A minibinder for an HD-CE domain protein

The target is an HD-CE domain-containing protein from Bacteroidota. The site lies on helices near the end of the chain shown, where charged side chains surround a nonpolar patch. All structures here are computed, and every effect on binding comes from calculation rather than experiment.

Target sequence: MTLLGQEGFTSNNRIGMNKTEIFNIVHQRLENDLPHYLTYHDAEHTKTVIEKSVFLAEKEGLSASEIVLIKIAALYHDAGFMLGRKEHEEKSCKLATKELPKYGFSEEQIEIICGMINATRIPQKTHNIYEDIVADADLFYLGTDTYDYYSNKLFLELRHFQPKITEKDWLRIQLDFLQSHSFHTTYGIEVLSPVKKKHLDKLMKMWAKLL

Starting binder sequence: MISIEKIIEMFGPSASPSVKEVVKDYFSGNINPSFYEKLEKLSGEEREEFVEVIDKYYEKNEQ

Computed backbone of the complex, before any changes:
């Protein structure tokens, strides 16, 4: 049974075309197959997480080969939403495990990729720098001036599933989430956390005024 | 970073103990269910004082 690596791996499938092709294919699947009521967990979110993962990986001085694994994890991390909302990280890992061998990824590489996918599960638990990077990339907006934009997309998505949720309910959910969250990477801790604190303070003032 | 003691001093001696306790909890990072219960029990005027402390904290730290 040592033939799997030999049979499932050819130089043509590994050369640039496979890696470029997988991003286009999966992106198009996300655009076509994600339910439209996922206003936050959409194809644009995945694209953003890929971009922020690369940014953080470069800040950490990771190699090109490591960055490939990180990009693939970011690409797949929400793919499970195409199969259903419940346990989407587990579904994302199942998709990655099924699909990635044809692109020349080993079982060991897929295990590393799935570790990163699982690290995006809330509450985030990370065990290495790769997981730190993807976890921070997934929640990068918490530490930026785009907070309100993405927070509103998530509110609209949540209201699809919970139509009775009020703006006051949403405010408390945000406060609880921001309080429970911590960034993992050096950039996240040093650059993103101070901005997240400003958002927390703004939301807390709004909460105090609504009581 | 302004210390909790300095933040409390910004209220002066007339600020209610309830507001000072909530301010201390907030800037100490003790934002838990007990914190929210105390905040909800504040009067509207006391909650305005809490908001004012946050605003003044930003003014001091942005200089």
């Amino acid at each position: 049974m040592t033939l799997l690596g030999q049979e499932g791996f050819t130089s043509n499938n590994r050369i640039g075309m496979n890696k470029t092709e997988i991003f286009n294919i999966v992106h198009q699947r996300l655009e076509n197959d994600l339910p439209h009521y996922l206003t936050y967990h959409d194809a644009e979110h995945t694209k953003t997480v890929i971009e922020k993962s690369v940014f953080l990986a470069e800040k950490e001085g990771l190699s090109a080969s490591e960055i490939v694994l990180i990009k693939i994890a970011a690409l797949y991390h929400d793919a499970g939403f195409m199969l259903g909302r419940k346990e989407h990280e587990e579904k994302s890992c199942k998709l990655a495990t099924k699909e990635l061998p044809k692109y020349g990824f080993s079982e060991e590489q897929i295990e590393i990729i799935c570790g990163m996918i699982n690290a995006t599960r809330i509450p985030q638990k990370t065990h290495n720098i790769y997981e730190d990077i993807v976890a921070d990339a997934d929640l990068f907006y918490l530490g930026t001036d785009t907070y309100d934009y993405y927070s509103n997309k998530l509110f609209l998505e949540l209201r699809h599933f919970q139509p009775k949720i009020t703006e006051k309910d949403w405010l408390r959910i945000q406060l609880d989430f921001l309080q429970s969250h911590s960034f993992h990477t050096t950039y996240g801790i040093e650059v993103l956390s101070p901005v997240k604190k400003k958002h927390l303070d703004k939301l807390m003032k709004m909460w105090a005024k609504l009581l | 970073m302004i210390s909790i003691e300095k933040i409390i001093e910004m209220f002066g001696p007339s600020a209610s103990p309830s507001v000072k306790e909530v301010v201390k909890d907030y800037f100490s990072g003790n934002i838990n269910p007990s914190f929210y219960e105390k905040l909800e029990k504040l009067s509207g005027e006391e909650r305005e004082e809490f908001v004012e402390v946050i605003d003044k904290y930003y003014e001091k730290n942005e200089q």

The binder has 63 residues, so higher numbers always denote the target. Its Y26 in helix 2, F35, Y36 and L39 in helix 3, and F50 in helix 4 face the patch of L175, M204, W207, A208 and L211. Helix 4 also runs past K198, D201, K205 and K209. Each variant is built on, and compared with, the best design so far, initially the starting binder.

The first variant combines Y26->D, L39->I and F50->M. Y26 hydrogen-bonds to D201 and rests on M204, L39 touches L211, and F50 covers M204 and A208. Once these substitutions are in the sequence, predicted affinity is far lower. D26 pairs with K197 but sits near the like charge of D201, I39 turns to M204 and W207, and M50 only grazes the patch. Repulsion and thinner aromatic cover probably both contribute.

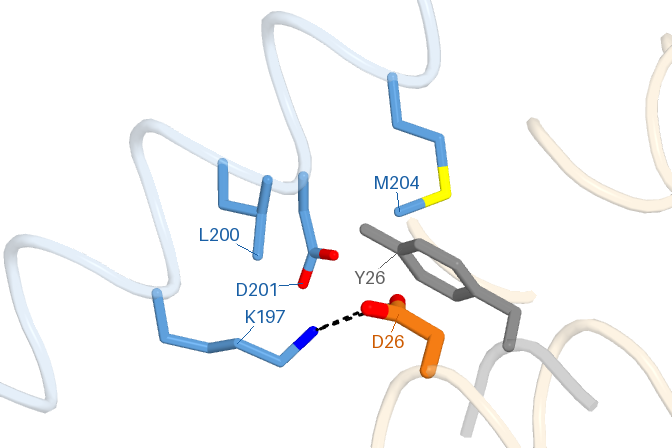
Y26->D beside K197, L200, D201 and M204, with the old side chain gray, the new one orange and target residues blue. Throughout, dashed lines are the polar contacts of just the one model drawn; the text follows the consensus of the predictions, so the two can differ.

The next has Y26->M, Y36->L and F50->L, replacing the rings around M204; Y36 also touches R172, L175 and W207. Modelled affinity seems much lower than that of the starting binder. M26 keeps M204 but loses the hydrogen bond to D201, L36 meets only R172 and Q179, and L50 hardly reaches A208. New salt bridges from E40 to R172 and E62 to K198 apparently cannot replace the lost packing.

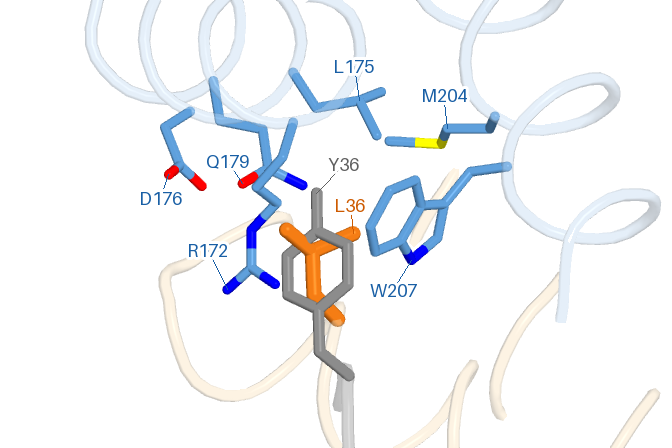
Y36->L with target R172, L175, Q179, M204 and W207.

Y36->H, R47->Q and D55->E alter the ring on the patch, the arginine that hydrogen-bonds to the backbone of A208 and L211, and the salt-bridge partner of K205. With these applied, binding is predicted to be greatly reduced. No reliable bound arrangement emerges, though a smaller, more polar ring and the loss of arginine's reach are plausible costs.

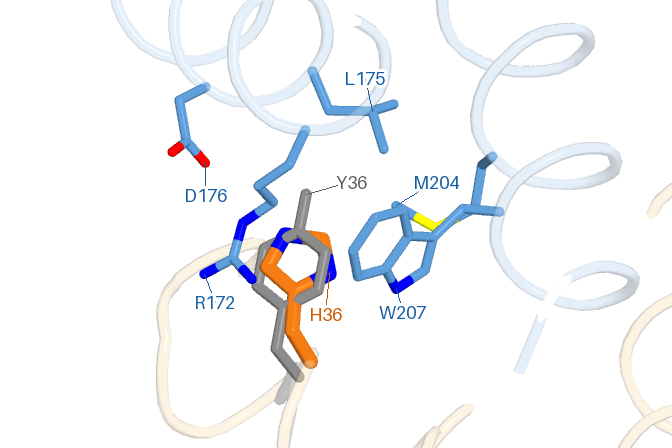
Y36->H, overlaid on the earlier pose, near target R172, L175, M204 and W207.

R47->Q, V51->F and Y58->R all fall in helix 4, where R47 holds A208 and L211, V51 lies against K205 and K209, and Y58 touches K198 and hydrogen-bonds to D201. This variant is dropped, as it is expected to bind far worse. Its placement is uncertain; phenylalanine may crowd position 51, and arginine may be unwelcome near K198.

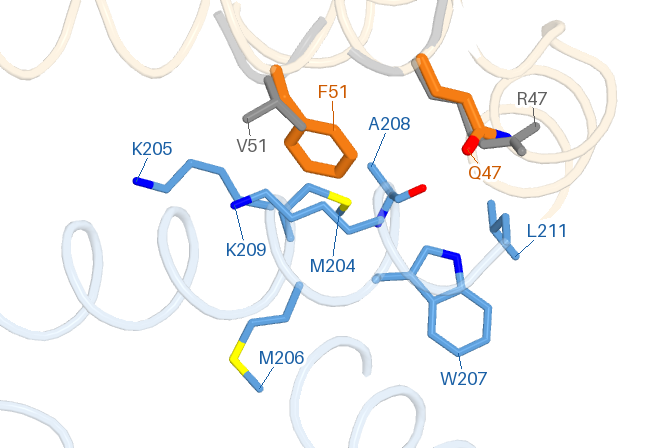
V51->F and R47->Q, overlaid on the earlier pose, near target K205, A208, K209 and L211.

F50->L, I54->M, D55->H and E62->K come next. F50 covers M204 and A208, I54 lies across D201 and K205, D55 pairs with K205, and E62 grazes K198. Under these substitutions, computed binding is much worse. The binder finds no dependable position, but removing two acids that face lysines would be expected to weaken attraction.

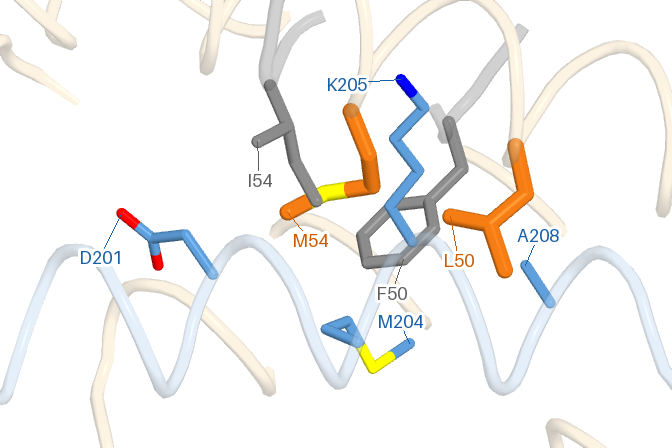
I54->M and F50->L with target D201, M204, K205 and A208.

Another variant carries I31->D, R47->H, I54->F and E62->K. Loop residue I31 leans on Q179, while the others meet A208 and L211, D201 and K205, and K198 respectively. Predicted binding is sharply down against the best design so far. The binder shifts, D31 merely brushes S180, and K62 has no steady partner. F54 adds M204, but H47 touches only L211, seemingly too short for arginine's backbone hydrogen bonds.

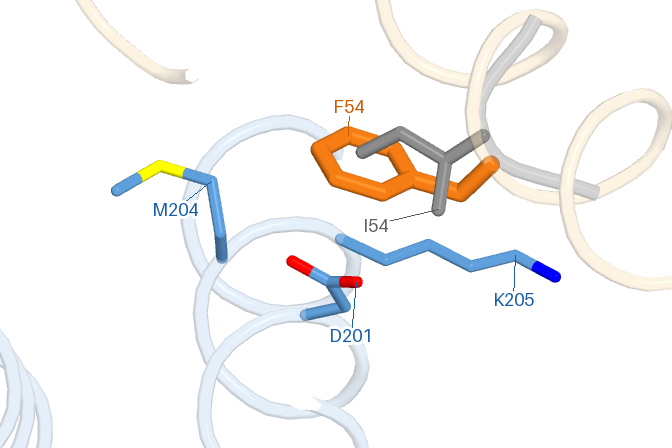
I54->F with target D201, M204 and K205.

I31->T, R47->V, V51->R and I54->E change the contact with Q179, the hold on A208 and L211, and the two nonpolar residues flanking K205. Once they are in place, affinity is predicted to be far lower. No trustworthy complex results. Like charges may be involved, since R51 would face lysines and E54 would face D201.

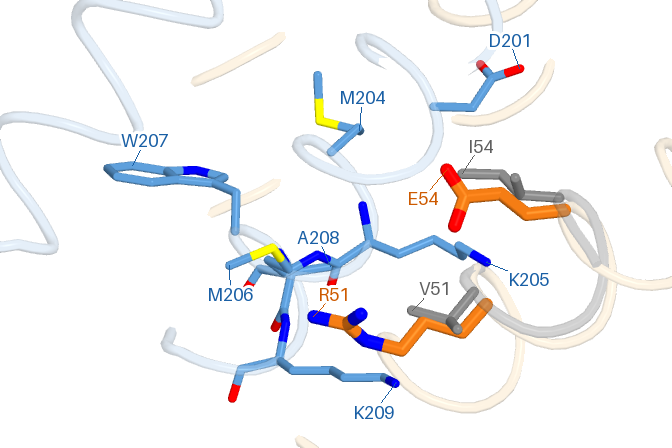
V51->R and I54->E, overlaid on the earlier pose, near target D201, K205 and K209.

The following variant has Y36->F, I54->F and N61->E. Y36 spans R172, L175, M204 and W207, I54 meets D201 and K205, and N61 has no lasting contact. Its computed affinity appears higher, and it becomes the best design so far. F36 retains tyrosine's partners, F54 adds M204, and E61 stays free. R47 loses A208, and the G29 backbone lets go of Q179. More nonpolar cover on the patch may outweigh these losses, though no substitution can be credited alone.

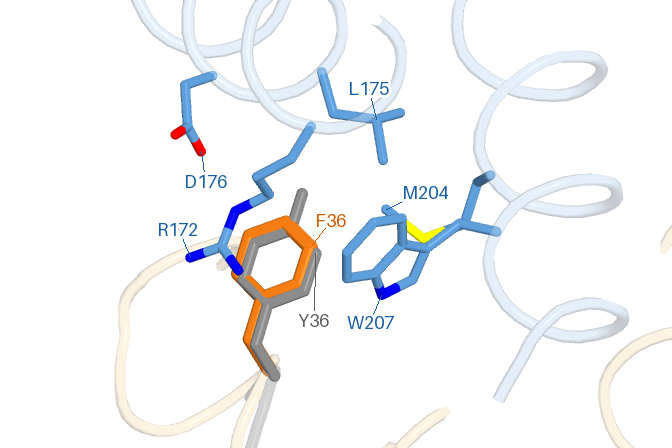
Y36->F with target R172, L175, M204 and W207.

On this new background, F36->H, V51->A and Y58->N shrink the residues facing the patch, K205 and K209, and K198 and D201 respectively. With them applied, predicted binding is reduced. H36 keeps only R172, A51 only K209, and N58 nothing steady. Although R47 regains A208, the smaller side chains probably leave too much surface uncovered.

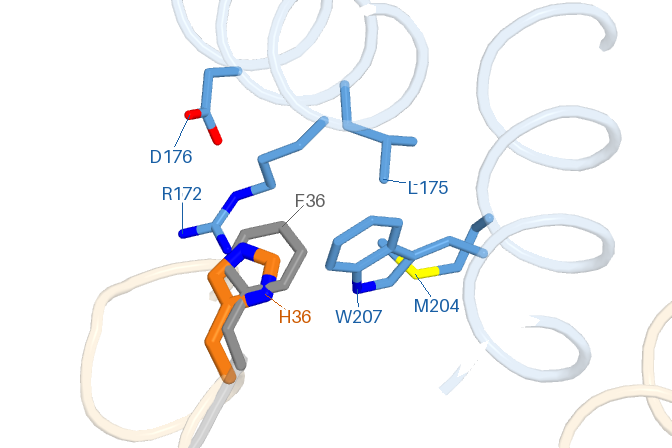
F36->H with target R172, L175, M204 and W207.

Y26->Q, F27->L, E40->S and F50->A replace both the D201 hydrogen-bond donor and the ring over M204 and A208, along with F27, which grazes K197, and E40, which touches L211. The variant is set aside, with far worse binding predicted. It cannot be placed with confidence. Losing three aromatic rings could undermine both the interface and the binder's own core.

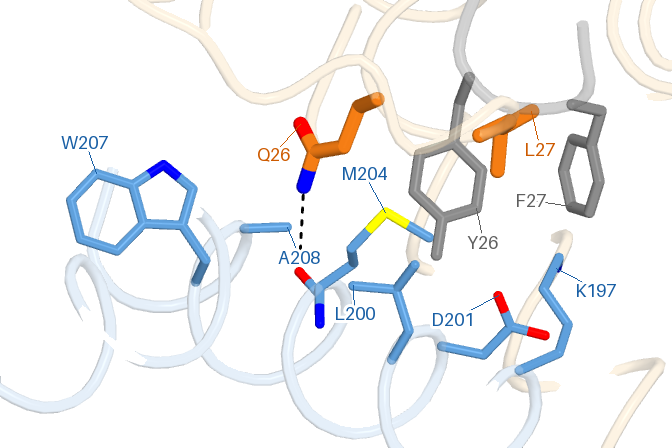
Y26->Q and F27->L with target K197, L200, D201 and M204.

Next are P33->D, E40->A, F54->I and Y58->Q. P33 in helix 3 has no steady partner, E40 touches L211, F54 covers D201, M204 and K205, and Y58 meets K198 and D201. Under this set, modelled binding is better, and all four are carried forward. D33 forms a salt bridge with R172, I54 keeps phenylalanine's partners, and Q58 still hydrogen-bonds to D201. A40 barely reaches L211, while R47 recovers A208. The added charge pair and restored backbone bond are likely contributors, and a ring at 54 appears unnecessary.

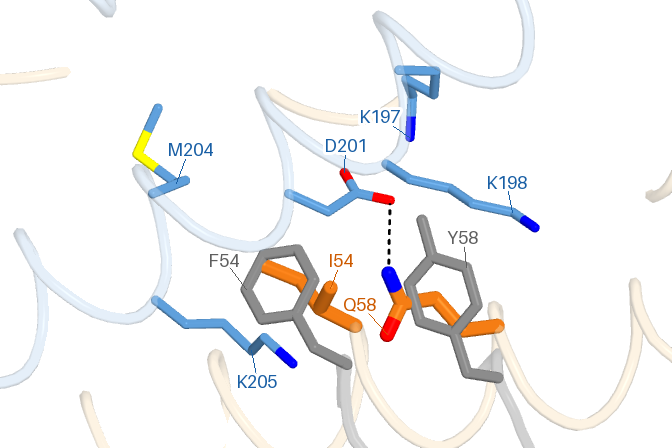
F54->I and Y58->Q with target K198, D201, M204 and K205.

A40->M, R47->L and D55->E follow. A40 grazes L211, R47 bonds to the backbone of A208 and L211, and D55 pairs with K205. With these on the binder, predicted binding goes down. M40 gains nothing, L47 touches L211 but has no side-chain donor, and E55 rests against K205 without the salt bridge. These polar contacts seem to depend on geometry as well as charge.

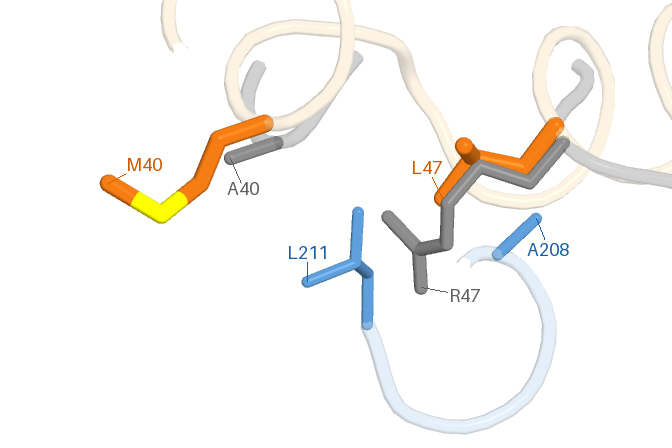
R47->L and A40->M with target A208 and L211.

V51->I, K56->S and E62->D change the valine against K205 and K209 and two helix 4 residues without steady contacts. Once they are introduced, predicted affinity is about the same, and they are not retained. I51 additionally reaches A208, D62 pairs with K198, and S56 touches nothing consistently. The contacts do not explain the lack of gain.

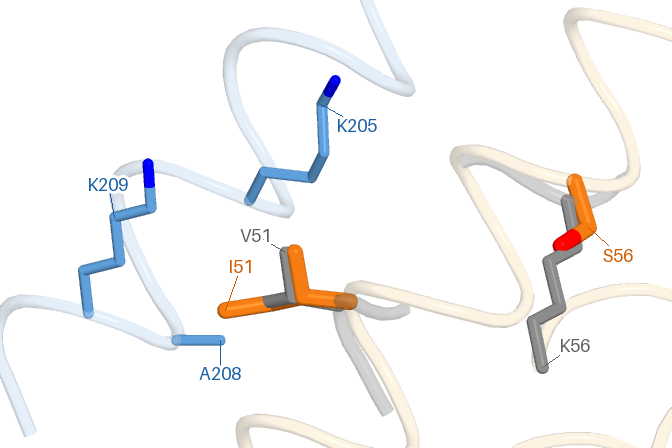
V51->I and K56->S with target K205, A208 and K209.

Y26->V, D33->Y and F36->Y alter the partners of D201, R172 and the nonpolar patch respectively. Computed affinity seems far below that of the best design so far. The bound position is unresolved. Tyrosine at 36 fitted the starting interface, so losing the Y26 hydrogen bond and D33 salt bridge is the likelier cause.

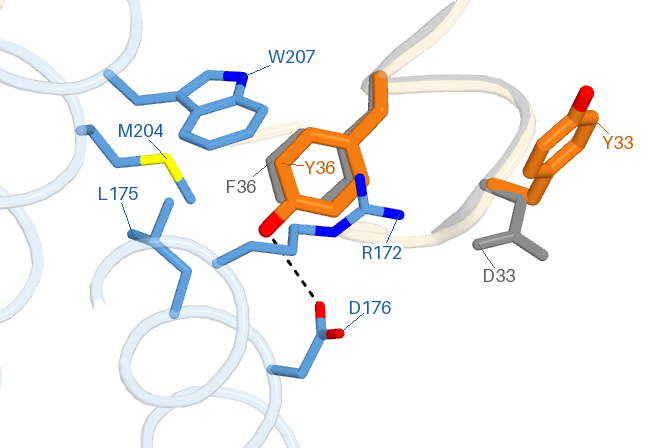
F36->Y and D33->Y with target R172, L175, M204 and W207.

In F27->Y, V51->H and I54->D, the old residues respectively graze K197, touch K205 and K209, and cover D201, M204 and K205. With these applied, binding is expected to be much weaker. No convincing complex forms, perhaps because aspartate at 54 removes nonpolar packing and brings negative charge toward D201.

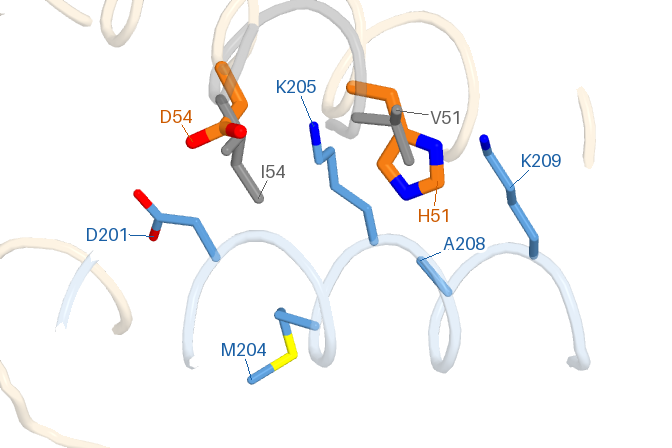
V51->H and I54->D, overlaid on the earlier pose, near target D201, M204, K205 and K209.

F35->Y, F36->Y, A40->M and F50->L change three phenylalanines that touch M204 and the alanine near L211. This variant is discarded, its predicted binding being far worse. The model gives no firm placement. An added hydroxyl at 35 and the missing ring at 50 could each disturb packing around the methionine.

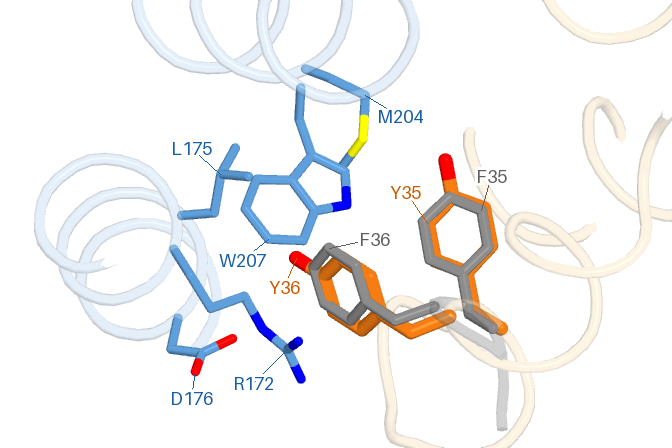
F36->Y and F35->Y with target R172, L175, M204 and W207.

F35->M, R47->Y, F50->N and Y57->F affect two rings on M204, the arginine holding A208 and L211, and a helix 4 tyrosine that brushes K197. Under these substitutions, modelled binding is again much worse. The interface is undefined, though polar asparagine seems a poor match for M204 and A208.

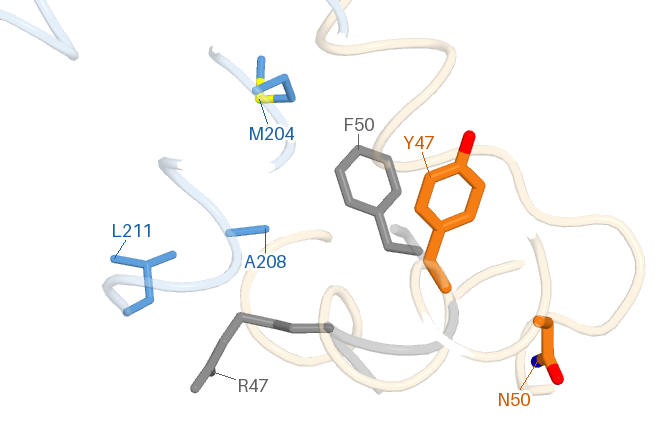
R47->Y and F50->N, overlaid on the earlier pose, near target M204, A208 and L211.

Another variant joins V51->I, K60->Y and E62->D. V51 touches K205 and K209, while K60 and E62 lack steady partners. Predicted binding is up against the best design so far, and the substitutions are kept. As before, I51 adds A208 and D62 pairs with K198. Y60 makes no lasting contact, so the interface does not reveal why this pair of substitutions fares better with K60->Y than with K56->S.

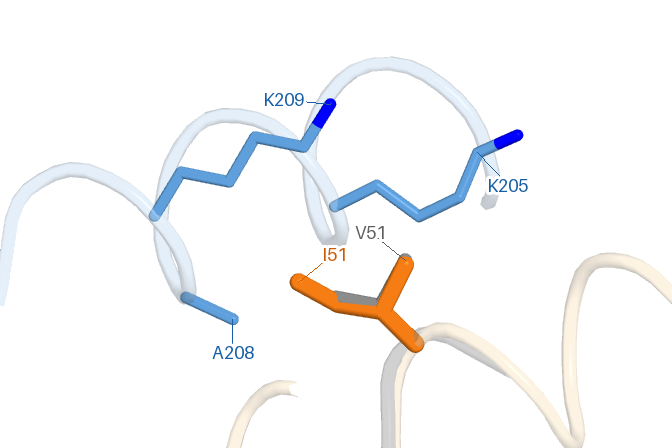
V51->I with target K205, A208 and K209.

This last variant is the best overall, with a confidently modelled interface and far better predicted binding than the start. It carries P33->D, Y36->F, E40->A, V51->I, Y58->Q, K60->Y, N61->E and E62->D.

Final binder sequence: MISIEKIIEMFGPSASPSVKEVVKDYFSGNINDSFFEKLAKLSGEEREEFIEVIDKYQEYEDQ

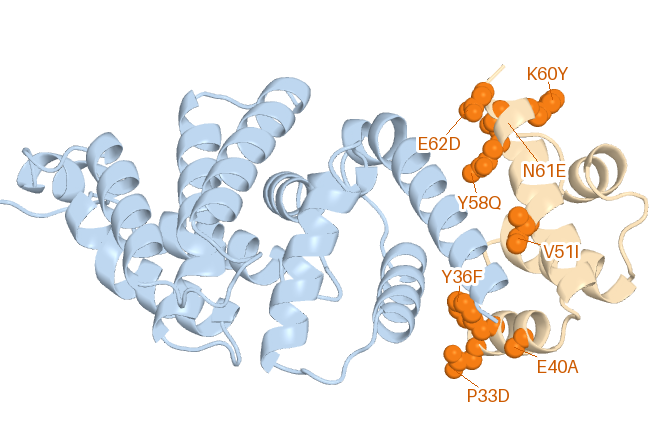
The whole final complex, with the target pale blue, the binder pale orange and side chains that differ from the start as orange spheres.

Because substitutions came in groups, preferences at single positions are inferences. The predictions favor an aromatic cluster over the target's M204: binder Y26, which also hydrogen-bonds to D201, F35, F50, and F36, which extends to L175 and W207. Nonpolar side chains suit positions 31, 39, 51 and 54, against Q179, L211 and the stretch around K205. Around these, the predictions favor arginine at 47 for the backbone of A208 and L211, and aspartates at 33, 55 and 62 for R172, K205 and K198. They disfavor smaller or more polar replacements for the central rings, loss of R47, acids at 26 or 54 beside D201, and positive charges facing the target's lysines.